User: A phenylalanine sits in a loop of lipoprotein LpqN from Nocardioides, and a 63-residue minibinder is modelled with several side chains around it.

Target: MTTTRRARVTGVATALLVAASMLSGCGGNDAVADPPASSGSSPSGSSPASPSPSVEPASGGLLDTATASVNAPQGWPVTTLVKNQTVDAVPDNGLSVVGLSVISAFGAKPSLQQMARLDIRTGSYTHGQVMPETQLAGEPAFHVHGMATIGTTYDAYGLEHDGYVVTVVFKLHNTLRNPQEIIDSVLATVQLK

Starting binder: QDPGLSLTAAELLARLVRQLRRMAESPELSEERRRQAREELRTFEAKFGRPIAEFIRSERRRR

The predicted pose of the binder on its target:
């Protein structure tokens, strides 16, 4: 009956970070690393404060589709541009965006590299590079990086899920102080349906 | 205050349209699947047509 072999982020099975101090996973000052099971990793968490904070998961509105969802940074208004295919979140100054894009693969089974190259060919950015493979919701995913308009970088993360290519797109203007933290916090909330 | 006209929204929609076009021309798809992609593309273009087309053209100006 347990259908999900690979629950995504097991450490947050109940949306908690620190299992111990908080079965909800925000246990005071630590994050849960692996399935606590065999890991013996005490929920003492990763970062008592100084450096490696648990990446605080993004707490803004939900970018939602039938195939996947992701939370925006807090305070970024969310707009559904195309139901079940394109949703974005844009901060008040309008200079940055987080987008969730879902498109049918129409029966193809593209590799991560094929999907990354497709993004480079179709995105509105230059100097696209395929970056090292990463993960979304615990599954292997591509990462591409490039240069958008002046002062704005482009990053996209994606994979194929259930016949759809799912991509999370970041165009982050240099007025944001911690763009990598924004990326990490948003990606931590990705759910594949 | 115009989300539909924002540059960021147009960029995401143009990316989607370009990806649909590549699927519609993909030799790896069966003819039936290419037709489905073309039909989906036409539905998008009917809803969003000019703003997306204008954005795509303006992007090309960079060249």
């Amino acid at each position: 009956m347990t259908t999900t072999r690979r629950a995504r982020v097991t450490g947050v099975a109940t949306a908690l970070l620190v299992a111990a101090s908080m079965l909800s996973g925000c246990g005071g000052n630590d994050a849960v690393a692996d399935p606590p099971a065999s890991s013996g990793s005490s929920p003492s968490g990763s970062s008592p404060a100084s450096p490696s904070p648990s990446v605080e998961p993004a707490s803004g509105g939900l970018l939602d589709t039938a195939t996947a969802s992701v939370n925006a940074p807090q305070g970024w208004p969310v707009t559904t541009l195309v139901k079940n295919q394109t949703v974005d979140a844009v901060p008040d100054n309008g200079l940055s965006v987080v987008g969730l894009s879902v498109i049918s693969a129409f029966g193809a089974k593209p590799s991560l590299q094929q999907m990354a190259r497709l993004d480079i060919r179709t995105g509105s950015y230059t100097h696209g590079q395929v970056m090292p493979e990463t993960q979304l919701a615990g599954e292997p995913a591509f990462h591409v990086h490039g240069m958008a308009t002046i002062g704005t970088t482009y990053d996209a993360y994606g994979l194929e899920h259930d016949g759809y290519v799912v991509t999370v797109v970041f165009k982050l203007h240099n007025t944001l102080r911690n763009p990598q933290e924004i990326i990490d916090s948003v990606l931590a909330t990705v759910q594949l349906k | 205050q115009d989300p539909g006209l924002s540059l960021t929204a147009a960029e995401l929609l143009a990316r989607l349209v370009r990806q649909l076009r590549r699927m519609a021309e993909s030799p790896e798809l069966s003819e039936e699947r290419r037709r489905q992609a073309r039909e989906e593309l036409r539905t998008f273009e009917a809803k969003f047509g000019r703003p997306i087309a204008e954005f795509i053209r303006s992007e090309r100006r960079r060249r």

How do they meet?

Reply: Both binder helices touch that residue, the target's Phe106, and helix 1 also crosses the target's strands. All structures and binding effects here are computed predictions, not experimental findings. Residues numbered up to 63 are the binder's, and higher ones the target's. Each round modifies the best design so far, the parent.

User: What does M23F do?

Reply: It is favored by the calculation and enters the parent. Met23 in helix 1 touches Ala105 and Phe106; the ring keeps both and adds Ile103 and Leu118, probably filling this hydrophobic patch better.

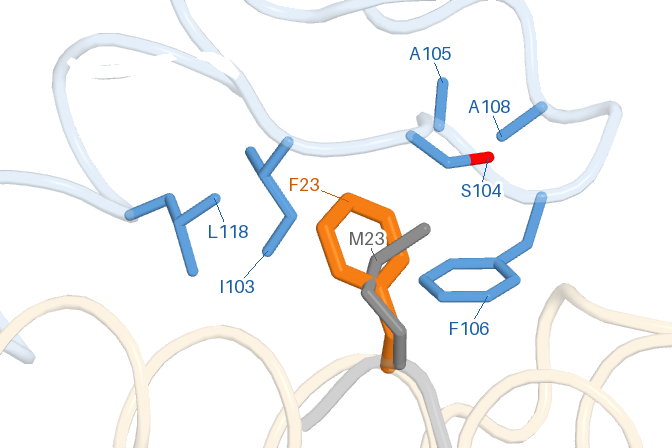
M23F near Ile103, Phe106 and Leu118, with the old side chain gray, the new one orange and target residues blue. Here and below, any dashes link polar atoms that lie close in one sampled model; some don't hold up in repeat predictions, and the text doesn't count them.

User: And A9V/R15H/R33M/E40F?

Reply: This variant is predicted to bind much more weakly, so the parent stays. The pose shifts, and His15 finds new hydrogen bonds but lacks arginine's salt bridge to Asp119. Phe40 loses the hydrogen bond to Gln85, while Val9 and Met33 keep their partners. The polar losses may matter, though no substitution is isolated.

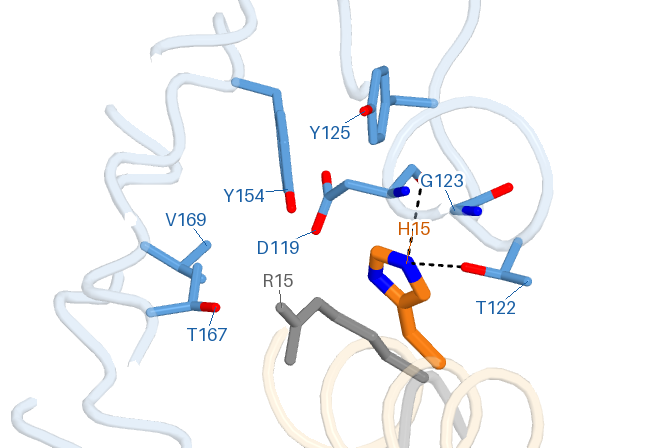
R15H beside Asp119, Thr122 and Gly123.

User: What about A9Y/A37V?

Reply: The pair is strongly disfavored by the calculation and dropped. Ala9 lies against Leu81 and Ala37 against Phe106. Larger side chains may not fit, but the variant has no reliable pose to check.

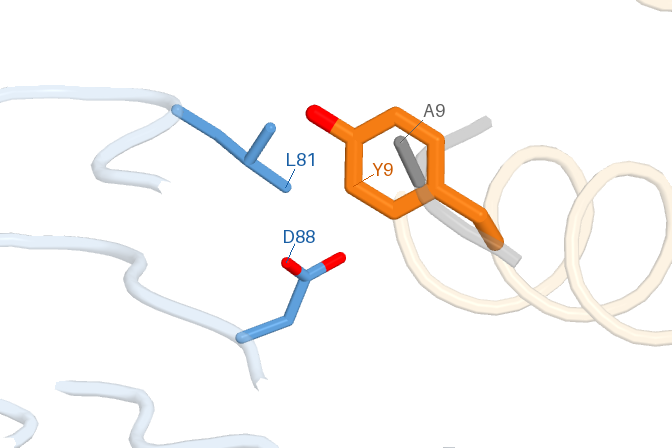
A9Y overlaid on the parent's pose, near Leu81 and Asp88.

User: How does R33H fare?

Reply: It is predicted to be neutral, and Arg33 stays. In helix 2, histidine keeps the Phe106 contact, hydrogen-bonds to its backbone and reaches Gly107, without evident gain.

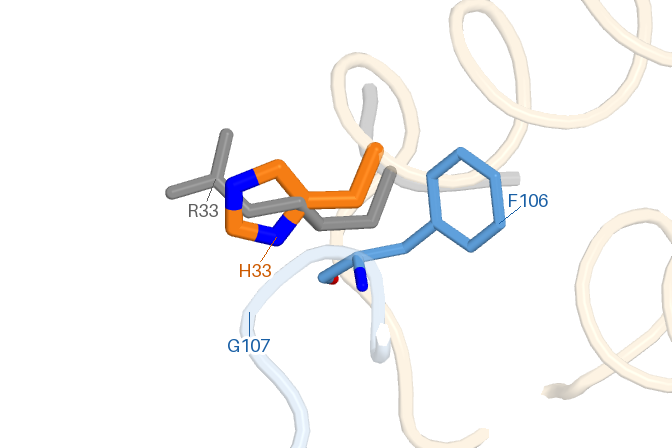
R33H beside Phe106 and Gly107.

User: And L12V/L16F?

Reply: The design is predicted to bind more weakly and is set aside. Leu12 rests on Thr86, Asp88 and Val169, whereas the shorter valine only grazes Thr86 and Val97. Phe16 keeps Ile103 and adds Gln85 and Val102, perhaps too little compensation.

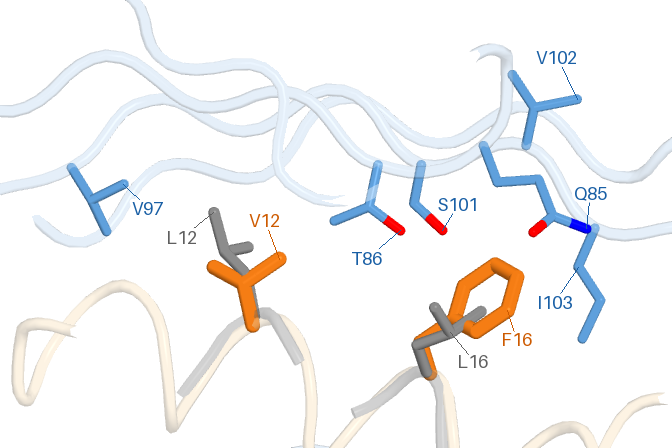
L12V/L16F near Thr86, Val97 and Ile103, with the parent overlaid on the new pose.

User: What happens with T8F/E11D/R18Y/E59L?

Reply: The set is predicted to be strongly deleterious and is discarded. Phe8 extends its packing around Val97, and Asp11 keeps the Lys171 salt bridge. However, positions 18 and 59 lose hydrogen bonds to Ser124, as do 18 and 19 to Thr122, which may outweigh the new contacts.

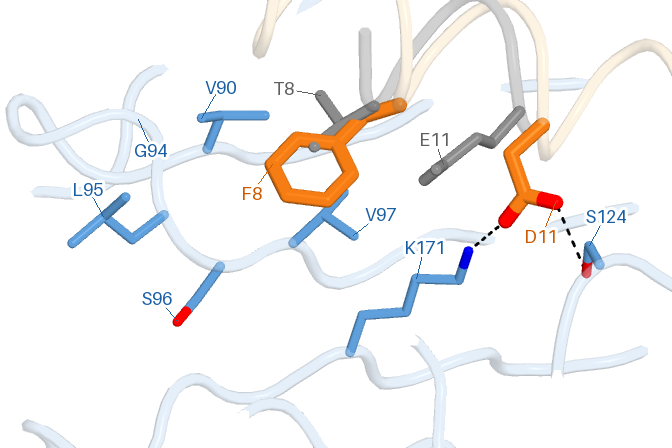
T8F/E11D near Val97, Ser124 and Lys171.

User: And R15K/F44I?

Reply: This design is predicted to bind more tightly and becomes the parent. Lys15 preserves the Asp119 salt bridge, hydrogen-bonding to Tyr154 instead of Ser101 and Thr167. Ile44 still touches Val82, and Phe55 now meets Ser124. Either substitution could be responsible.

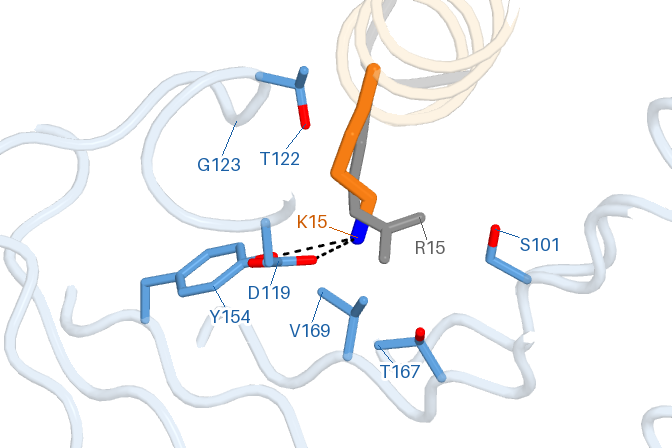
R15K among Asp119, Tyr154 and Thr167.

User: What does R33V do?

Reply: It is strongly disfavored by the calculation, so Arg33 remains. Valine still touches Phe106, leaving the result unexplained by contacts. Its branched side chain may suit the helix less well than arginine or histidine.

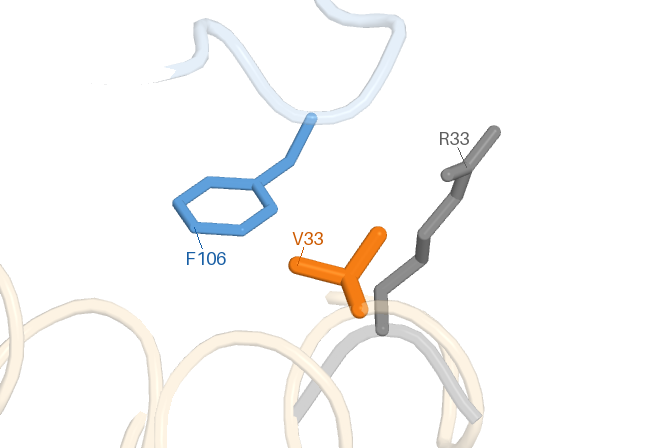
R33V beside Phe106, with the parent overlaid on the new pose.

User: How about L20E/E40V?

Reply: Much weaker binding is predicted, and neither is kept. In the parent, Leu20 lies on Ile103 and Phe106, and Glu40 hydrogen-bonds to Gln85. The variant cannot be placed reliably, but a charge in that hydrophobic patch could be costly, and valine's side chain cannot hydrogen-bond.

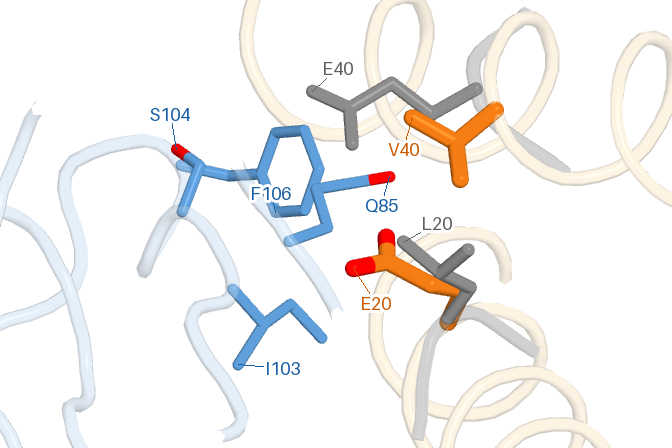
L20E/E40V overlaid on the parent's pose, near Gln85, Ile103 and Phe106.

User: And L16E/I44A?

Reply: Together they are predicted to be neutral, leaving the parent unchanged. Glu16 gains hydrogen bonds to Gln85, Thr86 and Ser101, while Ala44 lets go of Val82 and Leu12 loses some packing. Gains and losses may cancel.

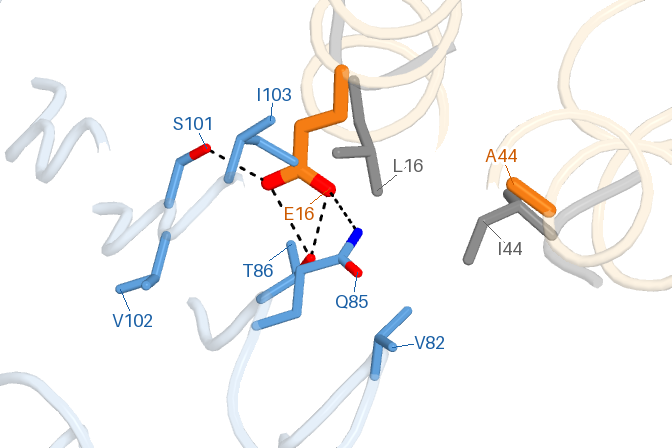
L16E/I44A near Val82, Gln85, Thr86 and Ser101.

User: What of L16K/F23L/L29S/R33K?

Reply: The combination is predicted to be strongly deleterious and is dropped. Leu23 lacks the ring's contacts with Ala105 and Leu118, and Ser29, in the binder's loop, leaves Phe106 and Ala108. Lys16 trades Ile103 for Gln85 and Val102, while Lys33 stays on Phe106. A looser hold on the target's loop is a plausible cause.

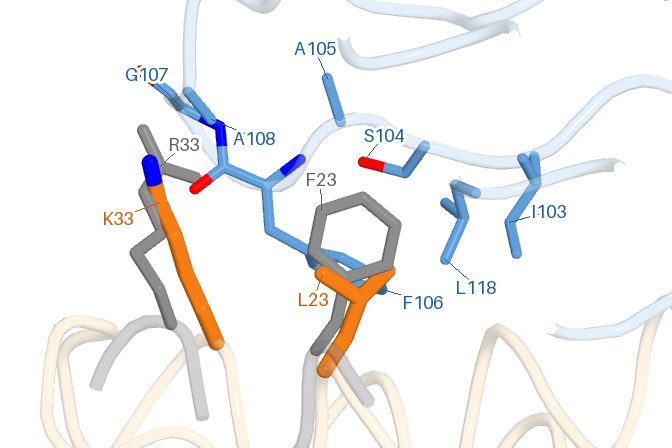
F23L/R33K around Ala105, Phe106 and Leu118.

User: And K15S/R18T/F23W/E40L?

Reply: The calculation strongly disfavors it, and the parent stands. No dependable pose emerges. Serine cannot replace lysine's salt bridge to Asp119, nor leucine the hydrogen bond to Gln85. Thr18 may fall short of Thr122, and Trp23 may crowd Phe106.

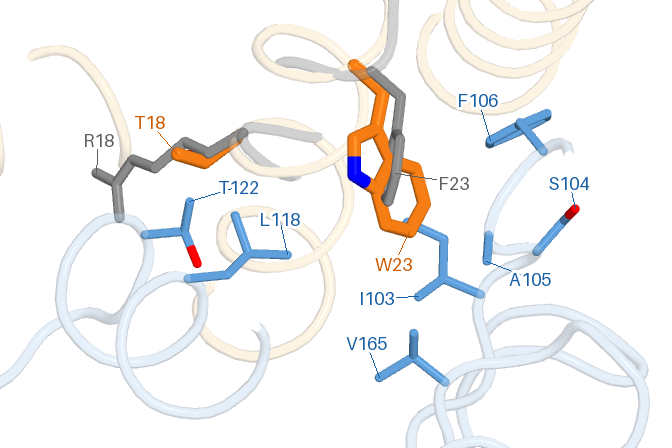
R18T/F23W overlaid on the parent's pose, near Phe106, Leu118 and Thr122.

User: What does Q19L/E59V do?

Reply: The variant is predicted to bind much more weakly and is discarded. Leu19 adds packing on Ile103 but loses the hydrogen bond to Thr122, and both Val59 and Phe55 lose Ser124. This suggests that those hydroxyl groups need polar partners.

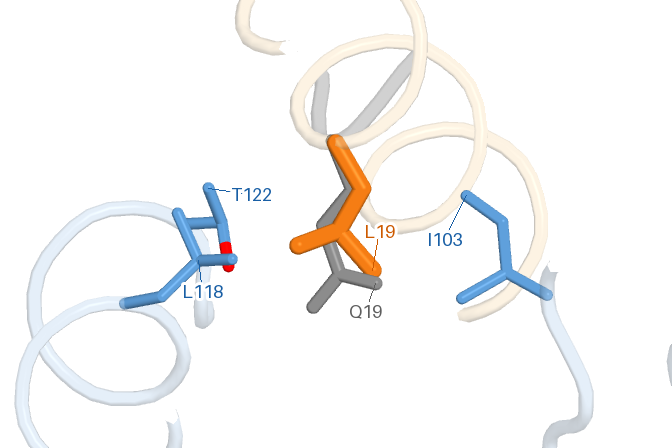
Q19L near Ile103, Leu118 and Thr122, with the parent overlaid on the new pose.

User: How does T8H/L16D/L20I/E40N fare?

Reply: It is predicted to be beneficial, and all four enter the parent. Where Thr8 touches only Val97, His8 adds Val90 and Ser96 and hydrogen-bonds to Lys171 and the Gly94 backbone. Asp16 gains hydrogen bonds to Thr86 and Ser101, while Ile20 and Asn40 keep their predecessors' partners. The new polar contacts may outweigh losses at Tyr154 and Val82, but individual credit is uncertain.

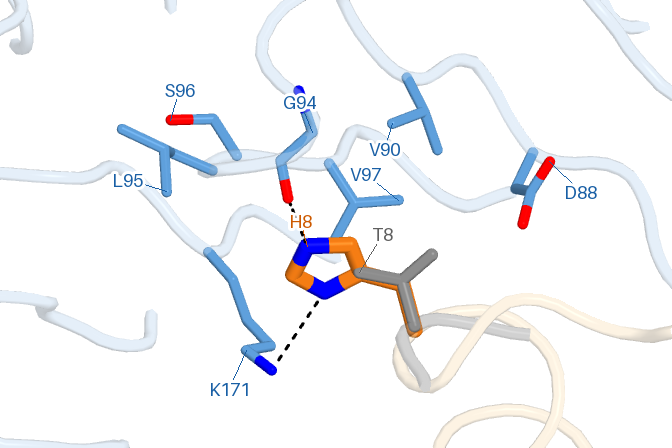
T8H among Val90, Gly94, Ser96 and Lys171.

User: And L13I/A37Y?

Reply: This pair is strongly disfavored by the calculation and is not kept. Ile13 retains Leu81 but loses Thr86, Tyr37 still touches Phe106, and Arg18 loses its bond to Ser124. Both enlargements of Ala37 fare poorly, hinting at limited room, though neither is tested alone.

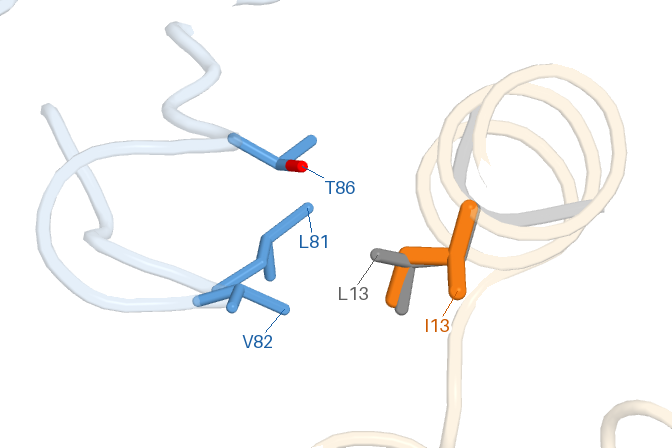
L13I near Leu81, Val82 and Thr86.

User: Which design is best overall?

Reply: The one carrying T8H/R15K/L16D/L20I/M23F/E40N/F44I, which is predicted to bind much more tightly than the start, with a confidently modelled interface.

Final binder: QDPGLSLHAAELLAKDVRQIRRFAESPELSEERRRQARENLRTIEAKFGRPIAEFIRSERRRR

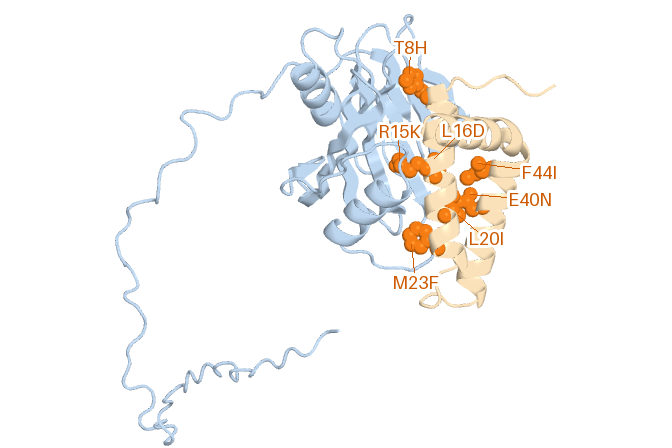
The final complex, with the target pale blue, the binder pale orange and substituted side chains as orange spheres.

User: What does this target want from a binder?

Reply: The predictions favor enclosing its Phe106 with an aromatic Phe23, an aliphatic residue at 20, a small Ala37, and arginine or histidine at 33. Across the strands, they favor leucines at 12 and 13, with His8, Asp16 and Asn40 supplying hydrogen bonds. They also favor a positive charge at 15 facing Asp119, an acid at 11 facing Lys171, and polar residues at 18, 19 and 59 for Thr122 and Ser124.

They argue against valine at 33 and, less certainly because these substitutions come in groups, against bulk at 9 or 37, charge at 20, and hydrophobic replacements at 19, 40 or 59.